The target was a BRCT domain-containing protein from Azospirillum ramasamyi, possibly a single domain of the full protein. Its site combined a largely nonpolar helical patch, a neighbouring strand and a loop rich in charged residues.

Target sequence: MPCPYQPFLAGFVTHSYAFAVTGELTGLSREAVMARILALGGSWHHSVRKDTDYLVVGHAPGATKLDTAAARRAKYGKPDTIDEAQFFAMVAASVGGTTR

The starting antibody Fv, numbered sequentially along each chain: VH: EVQLQESGPSLVKPSQTLSLTCSVTGDSVASNAWSWIRKFPGNKLEYMGYITALGNTFYHPSLKSRISITRDTSKNQHYLQLSSVTTEDTATYYCANYVTMYWGEGTLVTVSA VL: DIVLTQSPATLSVTPGDSVSLSCRASQSDEIDIHWYQQKSHESPRLLIKYASILNSGIPSRFSGSGSGTDFTLSINSVETEDFGMYFCQQTKRHRSTFGGGTKLEIK

Structure prediction before any mutation:
């Protein structure tokens, strides 16, 4: 089945963005998500900062990170909160579009 | 266990290109991002740049005109080239994974006439 | 660039003492700090990541704390194997900088 996020994510470039994570992911551990982001040259943020681009939300997310993300988005226009499926679609689009 | 080992010449003449190899065992060069760091006399560390799993490169701005980081995934190696060297490039050069969790042993390169 | 200033430059102690090493960032209210140990003739070894997370395999006598611009590496009851250089590192996007180091030496 085609990925439902593929049209939105054409040309996504992981190394241009910074990510934070909250909650537990079904597909990968938090450490594995970090390793994947870093391998592609993206930035890992241990906490949500004003220059964090995406907050990946898993199961049982921490209220503090969600509240911080909402406040910073209201003030700075980012981060966007995304779920696990959106994150994997972004990574897949980046790999498929920028292979050397 | 991930292991990194630098190799290359220990003496390079000014104006030449310094070329170093990092051989990686216990991990795939194709699947990760890899960096070069150097330590000057006097214990000052400089992060030189890195190459991603997709082959994208990012360099320290002061080195951008002289540095090249490349890789050969079939040999599981990545490389540093630094052109137009001067005596100020004398340092111990380390390869590391991008997050600098695993460091090679380091290799001293002296730039001297 | 973010400048990391480590102090003191040299810290002389007797084994068994507890010590704190300082790393101060020139500016940035939200940076990640990592701490490394480098003994003579060895490569740097990661001790603490993200200011306070002990790296796997590092003795619990090491700890990190701090936020904002002031960060501290603490060693509870220094052992003879702990003498050497200590560096802090910040990471931001595609760039990283290191502090100038603190030498921990026997008194």
């Amino acid at each position: 089945m085609p990925c439902p996020y593929q049209p939105f994510l054409a040309g996504f470039v992981t190394h241009s963005y910074a990510f934070a994570v909250t909650g537990e992911l079904t597909g990968l551990s938090r450490e594995a998500v970090m390793a994947r982001i870093l391998a592609l040259g993206g930035s890992w943020h241990h906490s949500v900062r004003k220059d964090t681009d995406y907050l990946v939300v898993g199961h049982a997310p921490g209220a503090t990170k969600l509240d911080t993300a909402a406040a910073r988005r209201a003030k700075y226009g980012k981060p966007d909160t995304i779920d696990e499926a959106q994150f994997f679609a972004m990574v897949a689009a980046s790999v498929g579009g920028t292979t050397r | 266990e991930v292991q990194l080992q630098e190799s290359g010449p220990s003496l390079v003449k000014p104006s030449q290109t310094l070329s170093l190899t990092c051989s990686v065992t216990g991990d795939s060069v194709a699947s990760n991002a890899w960096s070069w760091i150097r330590k000057f006399p006097g214990n000052k560390l400089e992060y030189m740049g890195y190459i991603t799993a997709l082959g994208n490169t990012f360099y320290h701005p002061s080195l951008k005109s002289r540095i090249s980081i490349t890789r050969d995934t079939s040999k599981n190696q990545h490389y540093l080239q630094l052109s137009s060297v001067t005596t100020e490039d004398t340092a111990t050069y380390y390869c590391a994974n991008y997050v600098t969790m695993y460091w090679g042993e380091g290799t001293l390169v002296t730039v001297s006439a | 660039d973010i400048v990391l200033t480590q102090s003191p430059a040299t810290l002389s102690v007797t084994p068994g003492d507890s010590v704190s090493l300082s790393c101060r960032a020139s500016q940035s209210d939200e940076i990640d700090i990592h701490w490394y140990q480098q003994k003579s003739h060895e490569s740097p070894r990661l001790l603490i990541k993200y200011a306070s997370i002990l790296n796997s395999g590092i003795p619990s006598r090491f700890s990190g704390s701090g936020s904002g611009t002031d960060f501290t590496l603490s060693i509870n009851s220094v052992e003879t194997e702990d003498f050497g250089m200590y560096f802090c590192q910040q990471t931001k996007r595609h760039r990283s900088t290191f502090g100038g180091g603190t030498k921990l030496e026997i008194k």

In the starting model, the heavy chain covered target L38, A39, L40 and G41. Light Y50 and I53 lay over the stretch from target W44 to H46, light E30, D32 and R93 met the charged loop from target R49 to D53, and both chains touched target H15. Every structure here, and every gain, loss or tie, was computed rather than measured.

Trial 1 combined light D32L/R93F, and predicted binding was far weaker. Light D32 in CDR-L1 had formed a salt bridge with target R49. Light R93 in CDR-L3 had formed one with target D53 and hydrogen bonded to the backbone of target D51. The variant could not be placed reliably on the target. Hydrophobic side chains cannot replace such charge pairs, though the loss could not be divided between the edits.

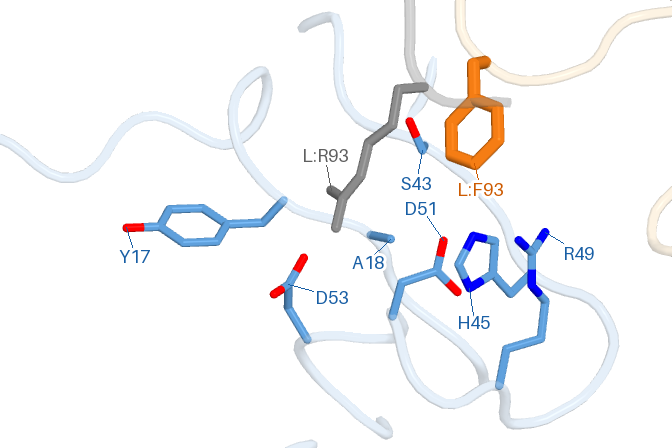
Light R93F near target R49, D51 and D53, with the old side chain gray, the new one orange and target residues blue. In every panel, a dashed line is a polar contact in that particular model; a bond that most other predictions lack is treated as absent in the text.

Trial 2, light K92Y, was superior by the score and became the running best. This CDR-L3 position only grazed target D51, whether lysine or tyrosine. Removing a positive charge near target R49 and K50 may have helped, but the contacts offered no clear explanation.

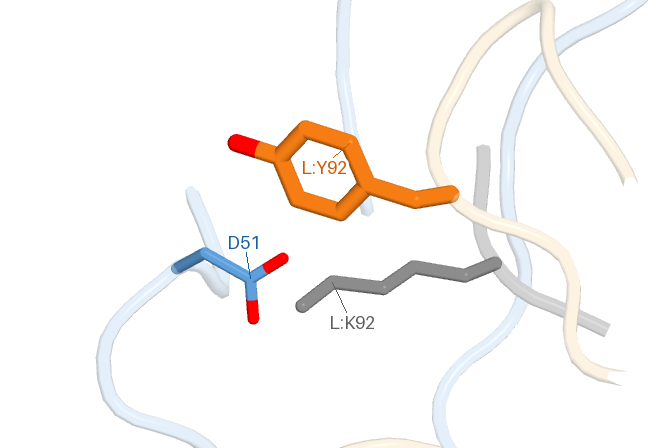
Light K92Y beside target D51.

Trial 3 paired light T91I/R95L and was inferior to the running best by the score. Neither CDR-L3 residue had made lasting contact with the target. Afterwards, light I91 just brushed target R49 and light L95 still made no regular contact, so the extra hydrophobic surface found little to cover.

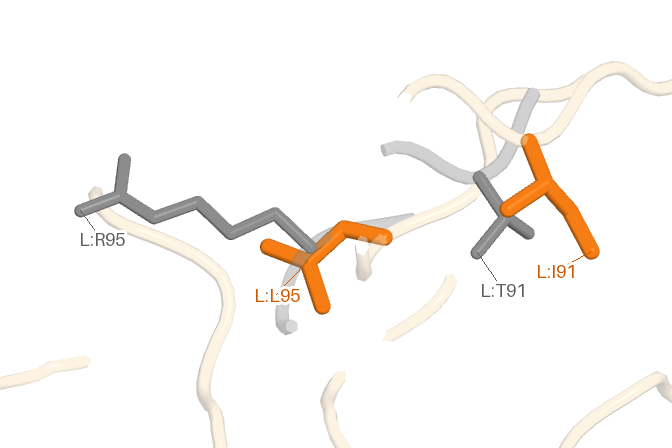
Light T91I/R95L, with no target residue close enough to draw.

In trial 4, light T91I alone gave weaker predicted binding. Neither threonine nor isoleucine engaged the target consistently, but light R93 lost a hydrogen bond to the backbone of target S16. The larger side chain may have disturbed CDR-L3 from within.

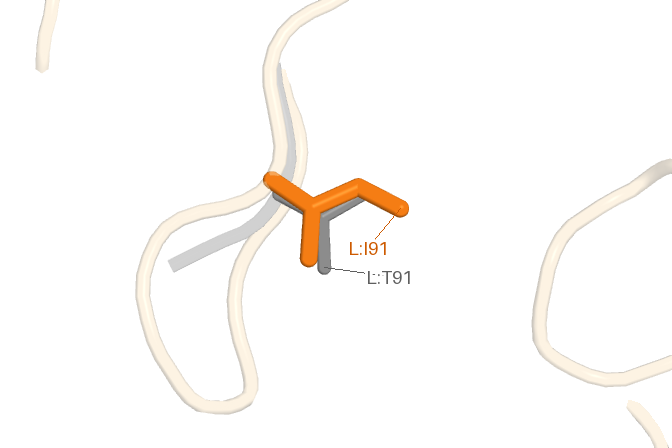
Light T91I, with no target residue in drawing range.

Trial 5 introduced heavy A53T/L54H, which was far inferior by the score. In CDR-H2, heavy A53 had rested against target A39 and shared a backbone-to-backbone hydrogen bond with it, while heavy L54 lay against target L40, V95 and T98. No dependable binding pose emerged for the variant. A branched threonine could have crowded the close backbone approach, or histidine could have fitted the leucine's niche poorly; the paired edits left this unresolved.

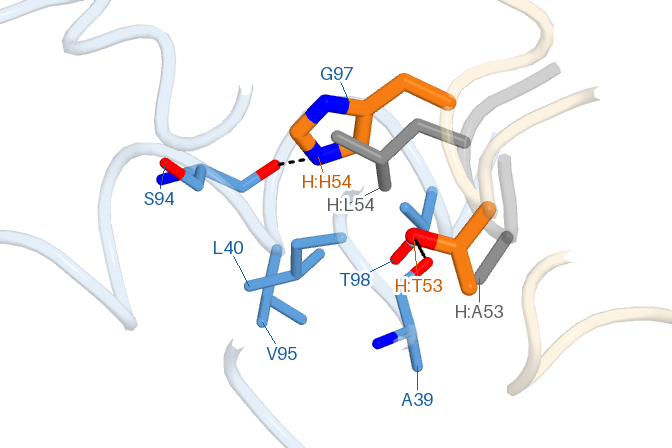
Heavy A53T/L54H among target A39, L40, V95 and T98.

With light D32G in trial 6, predicted binding became much weaker. Glycine removed the carboxylate that had paired with target R49, and the model no longer settled on a trustworthy pose. Together with trial 1, this suggested that the salt bridge was an anchor, although glycine may also have loosened the loop.

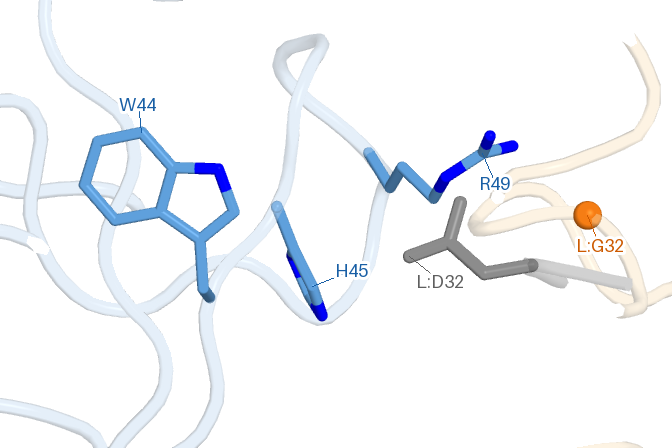
Light D32G, laid onto the earlier design's pose, near target W44, H45 and R49.

Trial 7, heavy F58T, was inferior by the score. The phenyl ring in CDR-H2 had pressed against target H15, and threonine did not maintain that contact. A short polar side chain probably lacked the reach and flat surface needed to cover the histidine.

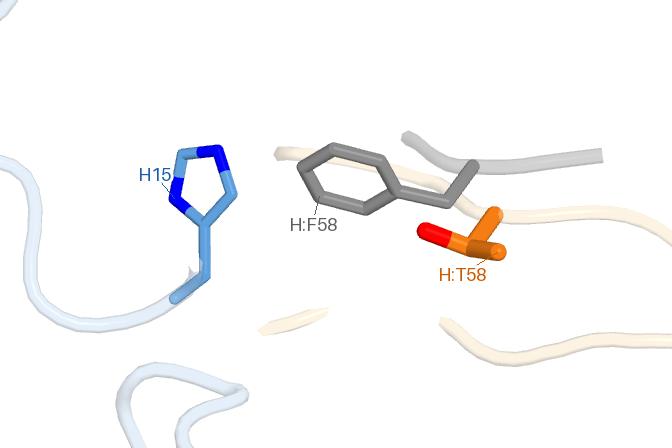
Heavy F58T beside target H15.

Predicted binding was stronger for heavy S31E in trial 8, and the edit was carried forward alongside light K92Y. Serine and glutamate alike only skimmed target A39 from CDR-H1. Elsewhere, heavy V99 in CDR-H3 gained contact with target A35 and A39, so the benefit may have come indirectly, through a closer fit on the helix. Light R93 lost its hydrogen bond to target S16, as in trial 4, which suggested that this bond was dispensable.

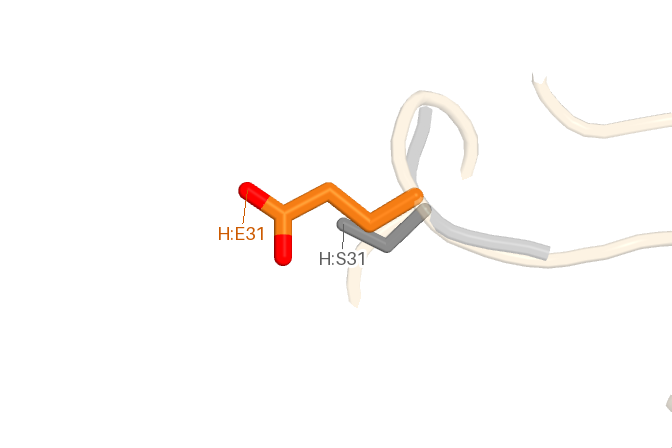
Heavy S31E, with no target residue near enough to show.

Trial 9 made heavy A33V/light R93K, and predicted binding was weaker. The pose shifted. Heavy A33 in CDR-H1 had touched target A39, whereas valine met target A35 and L38, and heavy A53 lost both its packing and its backbone hydrogen bond with target A39. Light R93 had by then been forming salt bridges with both target D51 and D53, but lysine merely grazed target S43. Keeping the positive charge thus did not preserve those interactions here, though either edit could have moved the antibody.

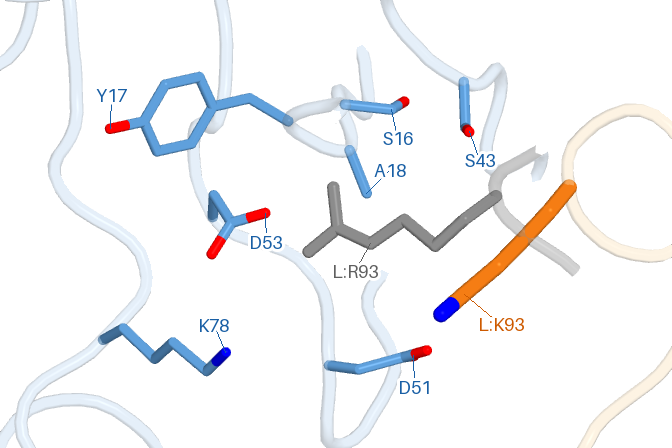
Light R93K near target S43, D51, D53 and K78.

In trial 10, light R95L alone proved inferior by the score. Neither side chain had a persistent target contact, yet heavy V99 slipped from target A35 and A39, and light Y92 lost a hydrogen bond it had been making to target D51 in the running best. The arginine may have supported the arrangement of the loops. Each edit from trial 3 had now been unfavorable on its own.

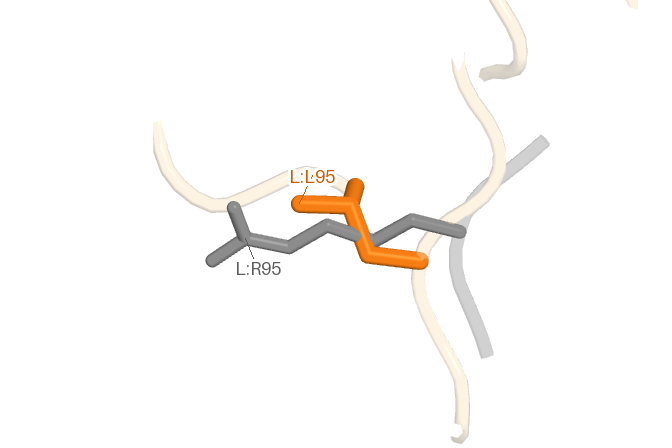
Light R95L, with no target residue close enough to appear.

Trial 11 tested light R93V, for which predicted binding was far weaker. The salt bridges to target D51 and D53 and the backbone hydrogen bond disappeared, leaving valine only a glancing contact with target S43. Light Y92 also lost its bond to target D51. Every design that replaced this arginine had fared worse, consistent with a need for its long reach and its guanidinium group, which can donate hydrogen bonds in several directions.

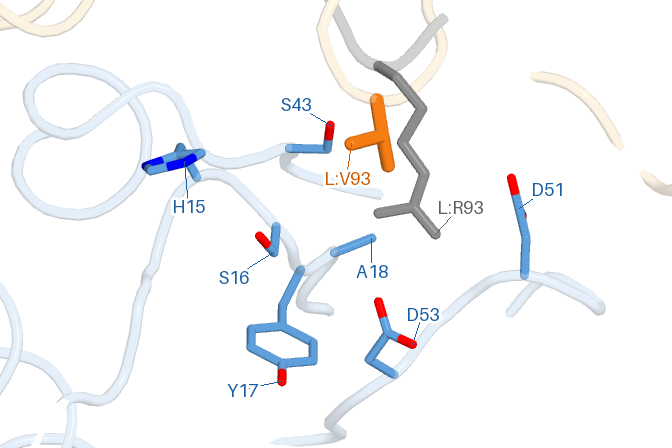
Light R93V near target S43, D51 and D53.

The framework edit light K49L, trial 12, was markedly inferior by the score. Neither lysine nor leucine held a contact with the target. Even so, heavy N56 came away from target H15, and heavy V99 from target A35 and A39. The lysine, next to light Y50, may have helped position the binding loops, but the contacts did not readily account for so large a drop.

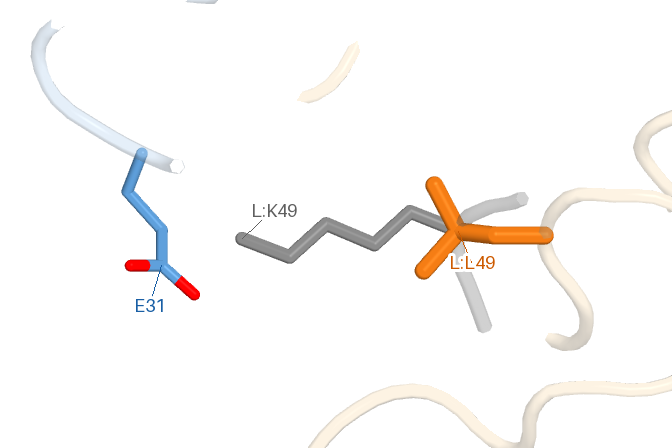
Light K49L near target E31.

Trial 13 joined heavy M101G/light A51D; it was superior by the score, and both edits entered the running best. Neither position, in CDR-H3 and CDR-L2 respectively, engaged the target steadily before or after. Light E30 regained a hydrogen bond to the backbone of target K50, which the starting model had also shown. Altered loop shape or added negative charge could have contributed, and neither edit could be credited separately.

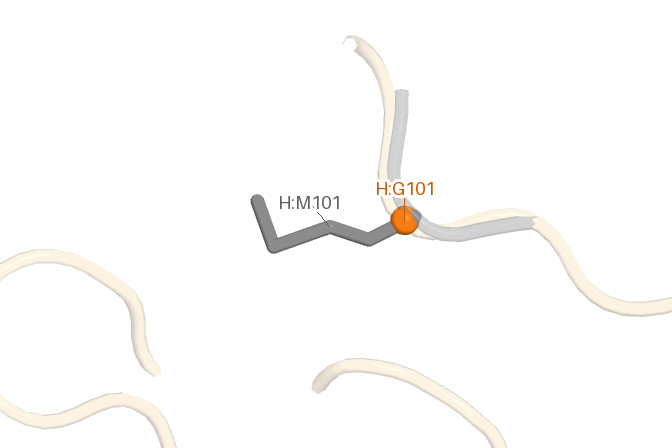
Heavy M101G, with no target residue within drawing distance.

In trial 14, heavy E31D left predicted binding about the same, and glutamate was retained. Both acids made only marginal contact with target A39. A salt bridge appeared elsewhere, between light D29 and target K50, without a net benefit. Side-chain length seemed to matter little between these acids at the edge of the interface.

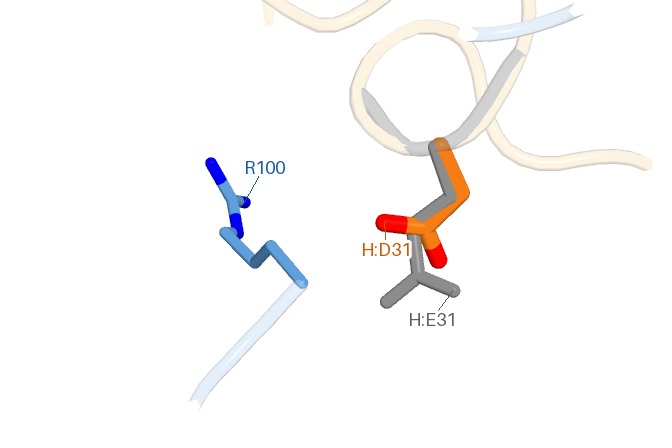
Heavy E31D near target R100.

Trial 15, heavy L54E, was level with the running best by the score and was not kept. Leucine had lain against target L40 and V95. Glutamate preserved those contacts and added hydrogen bonds to target S94 and the backbone of target G96, while heavy N56 bonded to the backbone of target G97. The new bonds may only have repaid the cost of drawing a charge out of water. The position evidently tolerated a polar side chain.

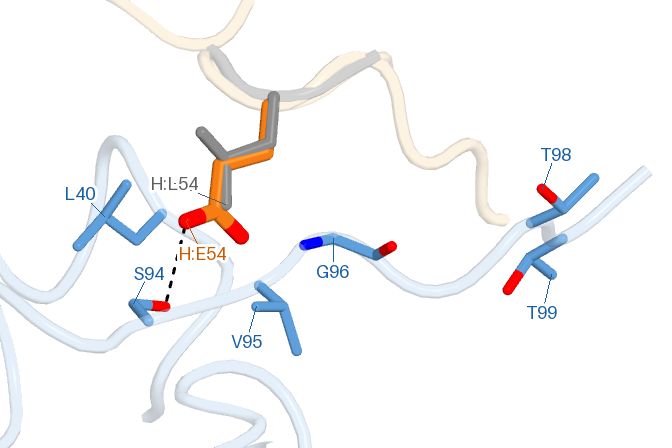
Heavy L54E among target L40, S94, V95 and G96.

For heavy T52L in trial 16, predicted binding was much weaker. Threonine in CDR-H2 had sat against target L40; leucine touched both target L40 and G41. The added contact did not explain the decline. Leucine may have been too bulky beside the close approach of heavy A53, or the threonine hydroxyl may have helped shape the loop.

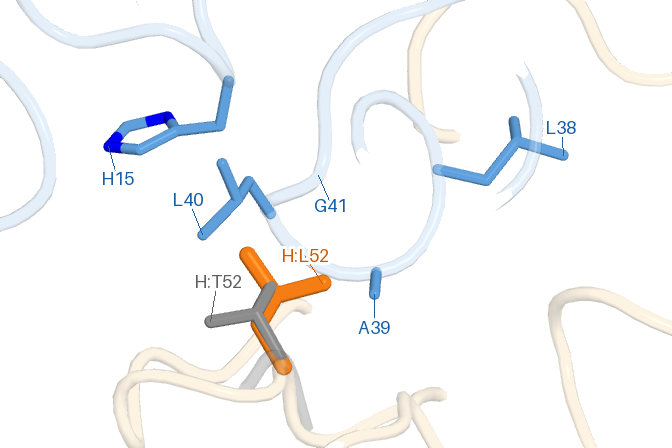
Heavy T52L near target A39, L40 and G41.

The best design overall came from trial 13 and carried heavy S31E/M101G and light A51D/K92Y. It was far superior to the start by the score, and its interface was modelled with confidence.

Final sequence: VH: EVQLQESGPSLVKPSQTLSLTCSVTGDSVAENAWSWIRKFPGNKLEYMGYITALGNTFYHPSLKSRISITRDTSKNQHYLQLSSVTTEDTATYYCANYVTGYWGEGTLVTVSA VL: DIVLTQSPATLSVTPGDSVSLSCRASQSDEIDIHWYQQKSHESPRLLIKYDSILNSGIPSRFSGSGSGTDFTLSINSVETEDFGMYFCQQTYRHRSTFGGGTKLEIK

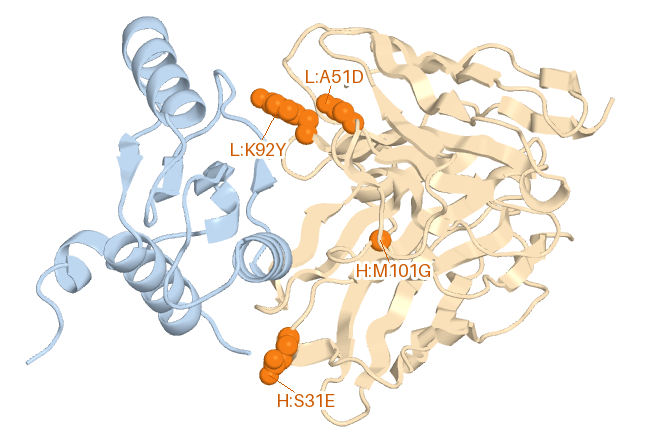
The final complex, with the target pale blue, the binder pale orange and side chains that differ from the start as orange spheres.

For this target, the predictions favored complementary charges on the charged loop: an acid at light 32 for target R49, and arginine at light 93 for target D51 and D53. They favored an aromatic ring at heavy 58 against target H15 and a compact threonine at heavy 52 against target L40. Alanines at heavy 33 and 53 also appeared to suit target A39, although both were changed only in paired edits. Heavy 54 accepted leucine or glutamate. Heavy Y98 and V99 on the helix, light Y50 and I53 around target H46, light H94 at target H15 and light E30 at target R49, K50 and R72 completed the interface but were never varied.

The computed gains came from the margins: tyrosine at light 92, an acid at heavy 31, and heavy G101 together with light D51. The predictions argued against removing the salt bridges, adding bulk where CDR-H2 met the helix, and making light K49, T91 or R95 hydrophobic, even though those residues had no lasting contact with the target.